The target is a DUF6966 domain-containing protein from Actinomyces, or possibly one domain of it. Its site is a mostly helical surface where charged side chains lie beside aromatic and aliphatic ones.

Target sequence: MKYQMTRSLAGVVKDIADLLRDSGIEGESNRFDRLHVWAGSAETASERREVAITVLGLFRGMGSFNDLVIMKDGAVDQAASTRLDALRRQLFESAKQDI

Starting binder, a nanobody (VHH): EVQLVESGGGLVQAGGSLRLSCAASGFTFSGSFLGWYRQAPGKQRVVVASIFPGGGKYYPDSVKGRFTISRDNAKNTVYLQMNSLKPEDTAVYYCAKENLLNPADNHWGQGTQVTVSS

A model of the two together, with the target as the first chain:
Amino acid sequence: MKYQMTRSLAGVVKDIADLLRDSGIEGESNRFDRLHVWAGSAETASERREVAITVLGLFRGMGSFNDLVIMKDGAVDQAASTRLDALRRQLFESAKQDI
Amino acid sequence: EVQLVESGGGLVQAGGSLRLSCAASGFTFSGSFLGWYRQAPGKQRVVVASIFPGGGKYYPDSVKGRFTISRDNAKNTVYLQMNSLKPEDTAVYYCAKENLLNPADNHWGQGTQVTVSS
């Protein structure tokens, strides 16, 4: 039951790329587009594990993906930022499942 | 001692084609993320193609369908085939060994100039 509620890593990465693109954050969107293509090419458990380890690394460092807040017209875009928070949690859980 | 050396740039008319090459050394080539970036005067360096271990490829919409990245692991060489060139493709093109965790740690070649005349 718990495991069936966890989304695929590639699917969550794609949703993040789309959200960032729609929010005008082109540099990060491009990085997630590249991660999506790589995740989609991972066919073995070892390859999926490598993608997952890399994705977990995104939650580190100052100014990291983990610190990103979506802005619109000089203020926090609450709806987009709430969705990003949800996708961040899904990304972390999906990546941990593939380790 | 990572080395990346680009070649194949030059002057070409709009609608023409060029093939860039990047000879790589000093790292395990077949397991690496490789890409091509470009930088026009006064602009930031931006990705135009990436190729991953296992063969997946990425292109931004501005070049998709016109540019093709490929790699030859036996020759430690990555290529960029550029077709249907436009004046807005004019830039210095850089080969990169990419670090998707920390892009500040990318390794760069010296660049090769591509100039597309109208």
């Amino acid at each position: 039951m718990k495991y069936q509620m966890t989304r695929s890593l590639a699917g969550v990465v794609k949703d993040i790329a789309d959200l960032l693109r729609d929010s005008g954050i082109e540099g990060e969107s491009n990085r997630f587009d590249r991660l999506h293509v790589w995740a989609g090419s991972a066919e073995t458990a070892s390859e999926r594990r490598e993608v997952a380890i890399t994705v977990l690394g995104l939650f580190r460092g100052m100014g990291s993906f983990n610190d990103l807040v979506i802005m619109k017209d000089g203020a926090v875009d609450q709806a987009a930022s709430t969705r990003l928070d949800a996708l961040r949690r899904q990304l972390f859980e999906s990546a941990k499942q593939d380790i | 001692e990572v080395q990346l050396v680009e070649s194949g740039g030059g002057l070409v008319q709009a609608g023409g084609s060029l093939r860039l090459s990047c000879a790589a050394s000093g790292f395990t080539f077949s397991g690496s993320f490789l890409g091509w970036y470009r930088q026009a005067p006064g602009k930031q360096r931006v990705v135009v193609a990436s190729i991953f271990p296992g063969g997946g490829k990425y292109y931004p919409d501005s070049v998709k369908g016109r540019f093709t990245i490929s790699r030859d692991n036996a020759k430690n060489t990555v290529y960029l085939q550029m077709n249907s060139l436009k004046p807005e493709d004019t830039a210095v093109y850089y080969c990169a060994k990419e670090n998707l965790l920390n892009p500040a740690d990318n390794h760069w070649g010296q660049g090769t100039q591509v100039t597309v005349s109208s």

Numbering runs sequentially along each chain rather than by an antibody scheme, and CDR1 to CDR3 are the binding loops. All structures and binding outcomes are computed predictions, not measurements. Each round swaps binder residues in the baseline, the best design so far, and swaps carry forward only where stated.

## Round 1

Problem: What comes of swapping tyrosine 58 to arginine and leucine 100 to phenylalanine?

Solution: The pair is computed to be highly unfavorable. In the baseline, CDR2's Tyr58 hydrogen-bonds to target Asn30, and the backbone of CDR3's Leu100 to target Arg31. The variant cannot be docked reliably, and neither swap can be blamed alone.

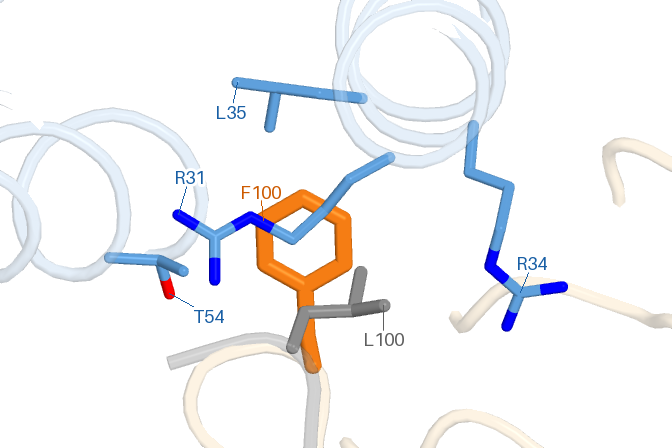
Leucine 100 (gray) to phenylalanine (orange), with target Arg31, Arg34 and Leu35 (blue). In every panel, a dashed line is a polar contact in that particular model; a bond that most other predictions lack is treated as absent in the text.

## Round 2

Problem: How does tyrosine 58 to alanine fare?

Solution: Predicted binding is about unchanged. Alanine gives up target Asn30, Asp33 and Arg34 and only grazes Val37. New contacts may compensate, including a hydrogen bond from binder Ser50 to target Arg34.

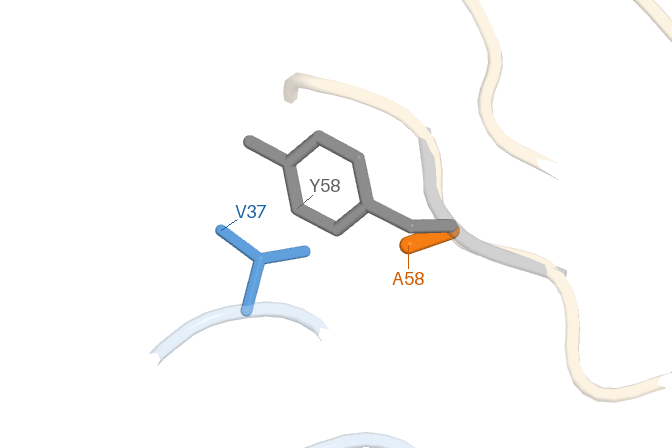
Tyrosine 58 to alanine near target Val37, with the old binder overlaid on the new pose.

## Round 3

Problem: What about phenylalanine 33 to lysine with serine 50 to tyrosine?

Solution: The modelled interaction gets far weaker, leaving no dependable pose. CDR1's Phe33 originally rests against target Trp38, and CDR2's Ser50 against target Arg34. Burying a charge, crowding the arginine or both could be responsible.

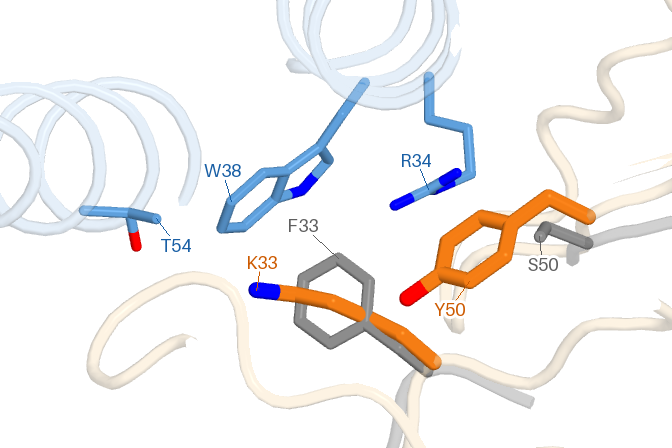
Phenylalanine 33 to lysine and serine 50 to tyrosine, near target Arg34 and Trp38.

## Round 4

Problem: What does serine 50 to arginine do?

Solution: It is expected to hurt badly, and no trustworthy complex emerges. Where serine fits beside target Arg34, another long, positive side chain probably brings crowding and repulsion.

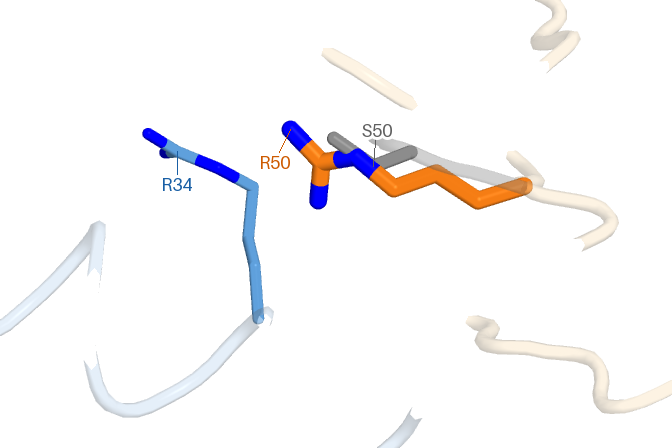
Serine 50 to arginine beside target Arg34.

## Round 5

Problem: What follows from glycine 54 to asparagine?

Solution: This variant is predicted to bind more tightly and becomes the baseline. Glycine makes no lasting contact from this CDR2 position, whereas asparagine hydrogen-bonds to target Ser41 and lies against Glu47. Its amide seems well matched to this polar patch.

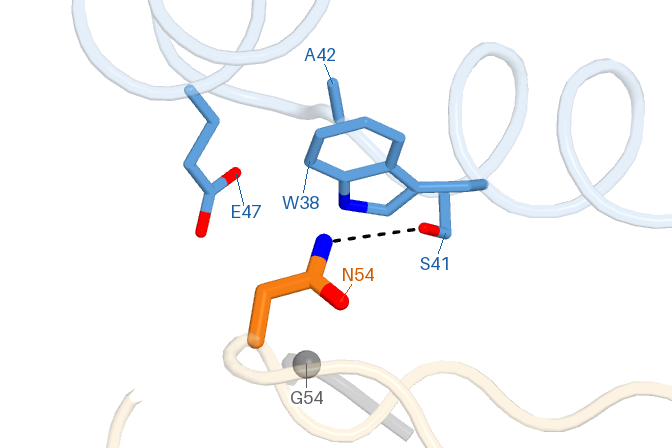
Glycine 54 to asparagine near target Ser41 and Glu47.

## Round 6

Problem: How do leucine 100 to tyrosine and leucine 101 to alanine fare together?

Solution: These CDR3 swaps are predicted to stabilize the complex, and both are kept. Tyr100 retains the backbone bond to target Arg31 and contact with Leu35, and adds Arg34. Ala101 still meets target Gly57 but loses Arg31, Thr54 and Leu58. This round cannot separate their effects.

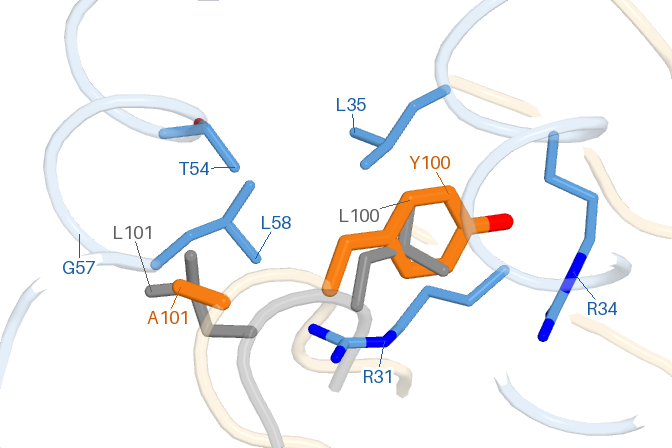
Leucine 100 to tyrosine and leucine 101 to alanine, near target Arg31, Arg34 and Gly57.

## Round 7

Problem: What happens on swapping asparagine 54 to glycine?

Solution: The modelled interaction gets weaker. Hydrogen bonds to the backbone and side chain of target Ser41 disappear, along with the Glu47 contact, which supports the reading of round 5.

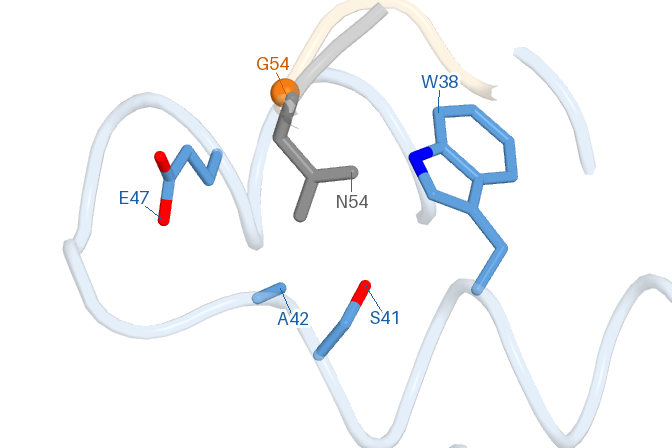
Asparagine 54 to glycine near target Ser41 and Glu47.

## Round 8

Problem: What is the effect of phenylalanine 52 to valine?

Solution: The swap is computed to be unfavorable. The CDR2 ring spans target Arg34, Val37 and Trp38, while valine reaches only the last two. A broad aromatic face probably covers this patch better.

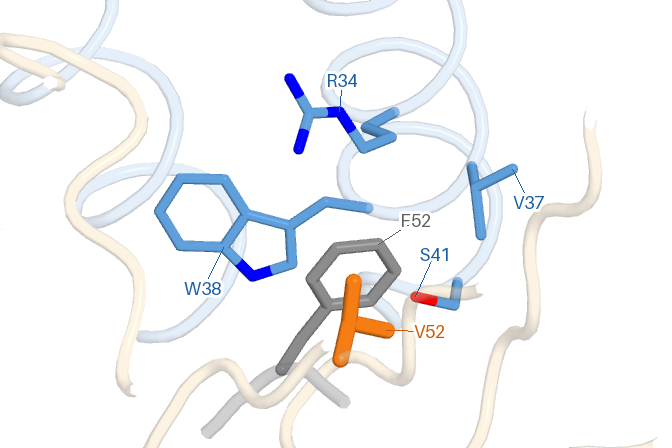
Phenylalanine 52 to valine near target Arg34, Val37 and Trp38.

## Round 9

Problem: How does tyrosine 58 to asparagine compare?

Solution: The variant is predicted to bind far more weakly and has no reliable placement. Tyrosine's contacts with target Asn30 and Arg34 do not explain this, since alanine sheds them harmlessly on an earlier baseline.

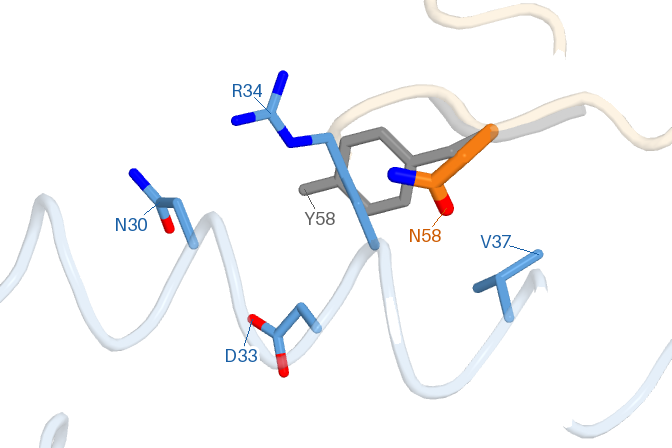
Tyrosine 58 to asparagine near target Asn30, Asp33 and Arg34.

## Round 10

Problem: What about glycine 31 to tyrosine with alanine 101 to methionine?

Solution: Together they are expected to hurt. In CDR1, Gly31 brushes target Glu50, while tyrosine finds no steady partner. Met101 adds target Thr54 to the existing Gly57 contact, so touching more is no guarantee of improvement. Either swap could be the cause.

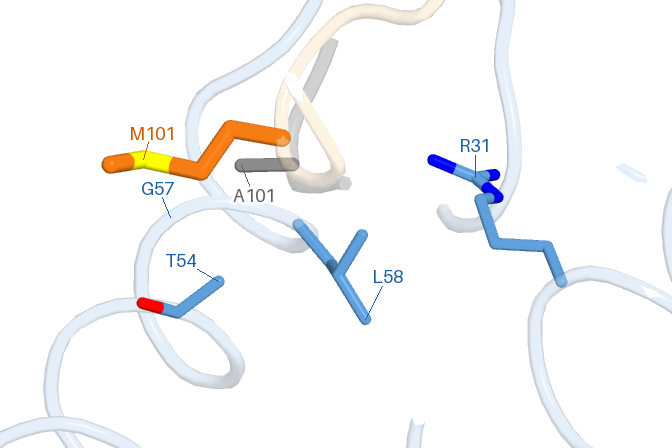
Alanine 101 to methionine near target Thr54 and Gly57.

## Round 11

Problem: What do lysine 57 to glutamine and tyrosine 58 to aspartate do?

Solution: They are predicted to destabilize the complex greatly, leaving its geometry uncertain. Beforehand, binder Lys57 only skims target Val37, and binder Tyr58 bonds to target Asn30. Aspartate might repel nearby target Asp33, though it is not tested alone.

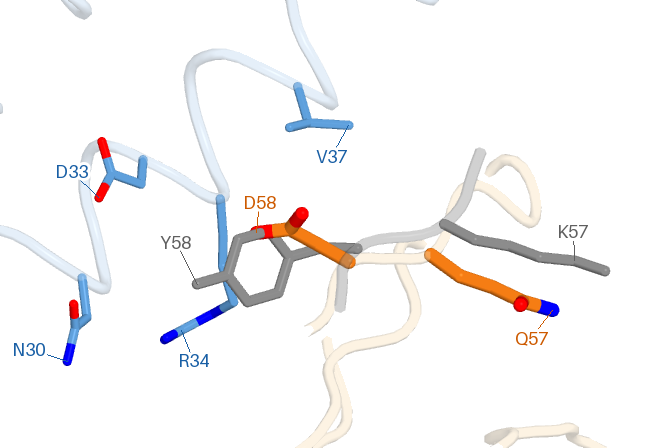
Lysine 57 to glutamine and tyrosine 58 to aspartate, near target Asn30, Asp33 and Val37.

## Round 12

Problem: How does phenylalanine 52 to leucine fare with tyrosine 58 to proline?

Solution: The modelled interaction becomes much weaker, with no credible pose. Two rings that contact target Arg34 go at once, and proline may also distort the CDR2 backbone.

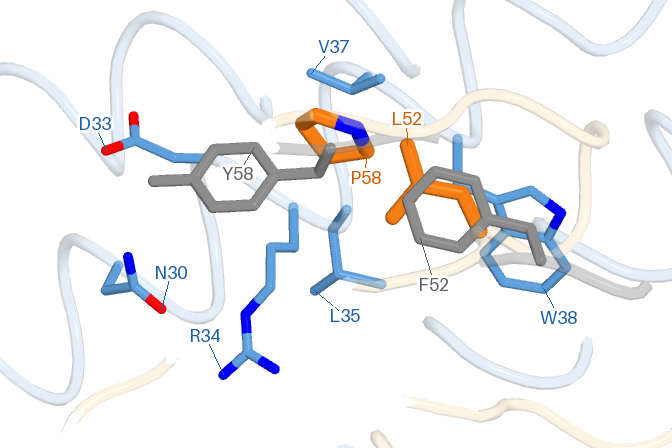
Phenylalanine 52 to leucine and tyrosine 58 to proline, overlaid on the earlier pose near target Asn30, Arg34 and Trp38.

## Round 13

Problem: What results from asparagine 54 to glycine plus glutamate 98 to leucine?

Solution: The combination is computed to be very unfavorable, and the binder cannot be placed with confidence. Glycine alone costs less in round 7, so the extra damage likely reflects losing the salt bridge between CDR3's Glu98 and target Arg34.

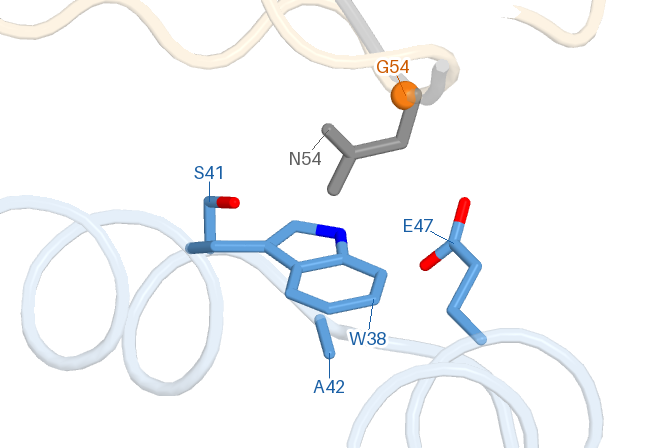
Asparagine 54 to glycine, with target Trp38, Ser41 and Glu47.

## Round 14

Problem: What does proline 103 to serine do?

Solution: The swap is computed to be roughly neutral and is not kept. The CDR3 proline leans on target Arg31, whereas serine only grazes Glu28 and Arg31, suggesting that this packing contributes little.

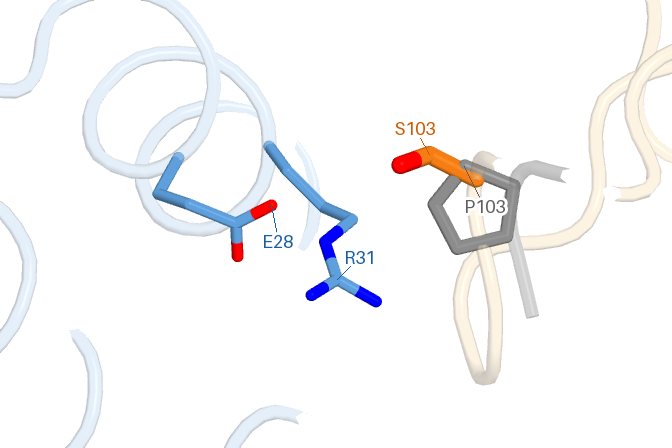
Proline 103 to serine near target Glu28 and Arg31.

## Round 15

Problem: What happens on swapping tyrosine 100 to leucine?

Solution: It is expected to help and sets a new baseline. Leucine preserves the backbone bond to target Arg31 and the Arg34 and Leu35 contacts, and also nestles against Arg31. Elsewhere, binder Pro53 gains target Trp38 and Glu50. Only Ala101 now differs from the round 5 design, which points to alanine as the useful swap in round 6.

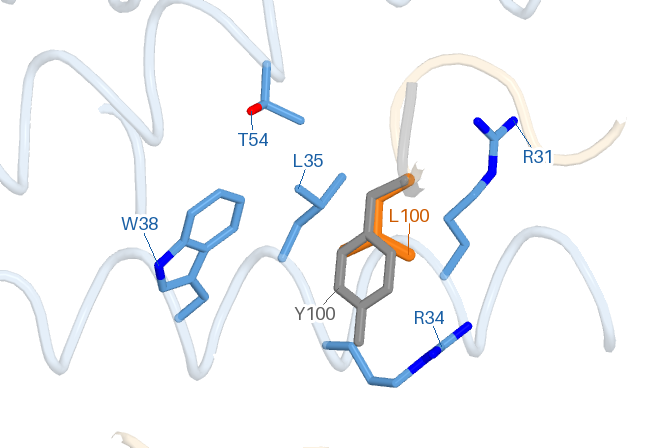
Tyrosine 100 to leucine near target Arg31, Arg34 and Leu35.

## Round 16

Problem: What about phenylalanine 52 to leucine with tyrosine 58 to phenylalanine?

Solution: This design is predicted to bind more weakly. Leu52 still meets target Val37 and Trp38. Phe58 contacts target Asn30, Asp33 and Arg34 but lacks the hydroxyl that bonds to Asn30. Binder Asn54 also loses its bond to the target Ser41 backbone, so several causes are plausible.

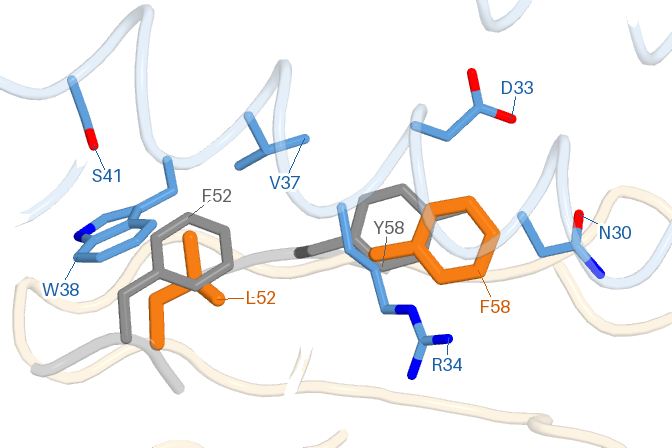
Phenylalanine 52 to leucine and tyrosine 58 to phenylalanine, near target Asn30, Val37 and Trp38.

## Round 17

Problem: How do phenylalanine 33 to valine and glycine 56 to alanine fare?

Solution: The modelled interaction gets stronger, and both join the baseline. Valine maintains the target Trp38 contact with less bulk. CDR2's Ala56 lightly touches target Ser41, where glycine has no steady contact. Binder Phe52 regains target Arg34, but other contacts lapse, leaving the source of the gain unclear.

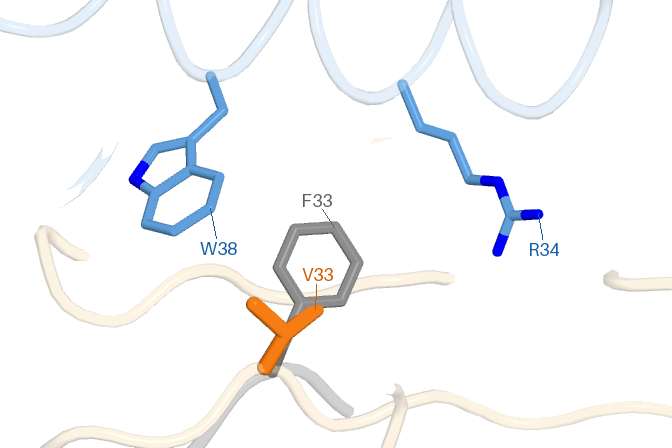
Phenylalanine 33 to valine near target Arg34 and Trp38.

## Round 18

Problem: What is the effect of alanine 56 to leucine?

Solution: It is predicted to destabilize the complex severely. Alanine's light touch gives way to packing against target Val37 and Ser41, while binder Leu100 loses target Arg34. The added bulk may push the binder out of its preferred fit.

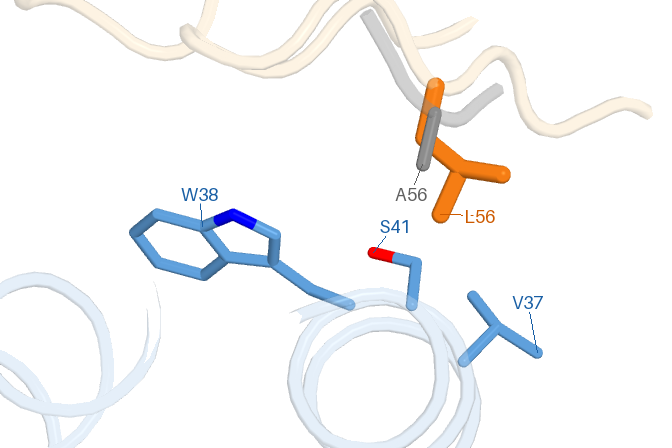
Alanine 56 to leucine near target Val37 and Ser41.

## What the predictions favor

The best design comes from round 17 and is predicted to bind far more tightly than the start. It carries phenylalanine 33 to valine, glycine 54 to asparagine, glycine 56 to alanine and leucine 101 to alanine.

Final sequence: EVQLVESGGGLVQAGGSLRLSCAASGFTFSGSVLGWYRQAPGKQRVVVASIFPNGAKYYPDSVKGRFTISRDNAKNTVYLQMNSLKPEDTAVYYCAKENLANPADNHWGQGTQVTVSS

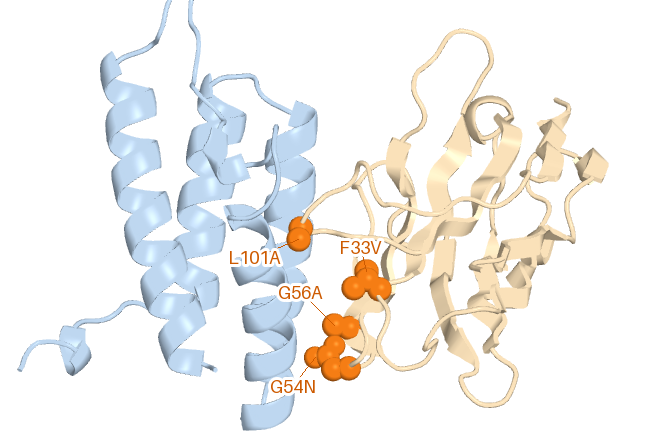
The final complex, with the target pale blue, the binder pale orange and side chains that differ from the start as orange spheres.

The predictions favor a binder that surrounds target Arg34, using a salt bridge from Glu98, a hydrogen bond from framework Tyr37, and packing from Val47, Phe52, Tyr58 and Leu100. Target Trp38 suits nonpolar cover from binder Val33, Pro53 and an aromatic residue at 52, while target Ser41 suits a hydrogen-bonding amide at binder position 54. In CDR3, leucine is preferred to tyrosine at 100, and alanine to leucine at 101.

On the binder, the models argue against arginine at 50, valine at 52, leucine at 56 and probably the loss of the acid at 98. Position 58 is best left as tyrosine, since alanine is tolerated but every other replacement tried, alone or paired, comes with weaker predicted binding.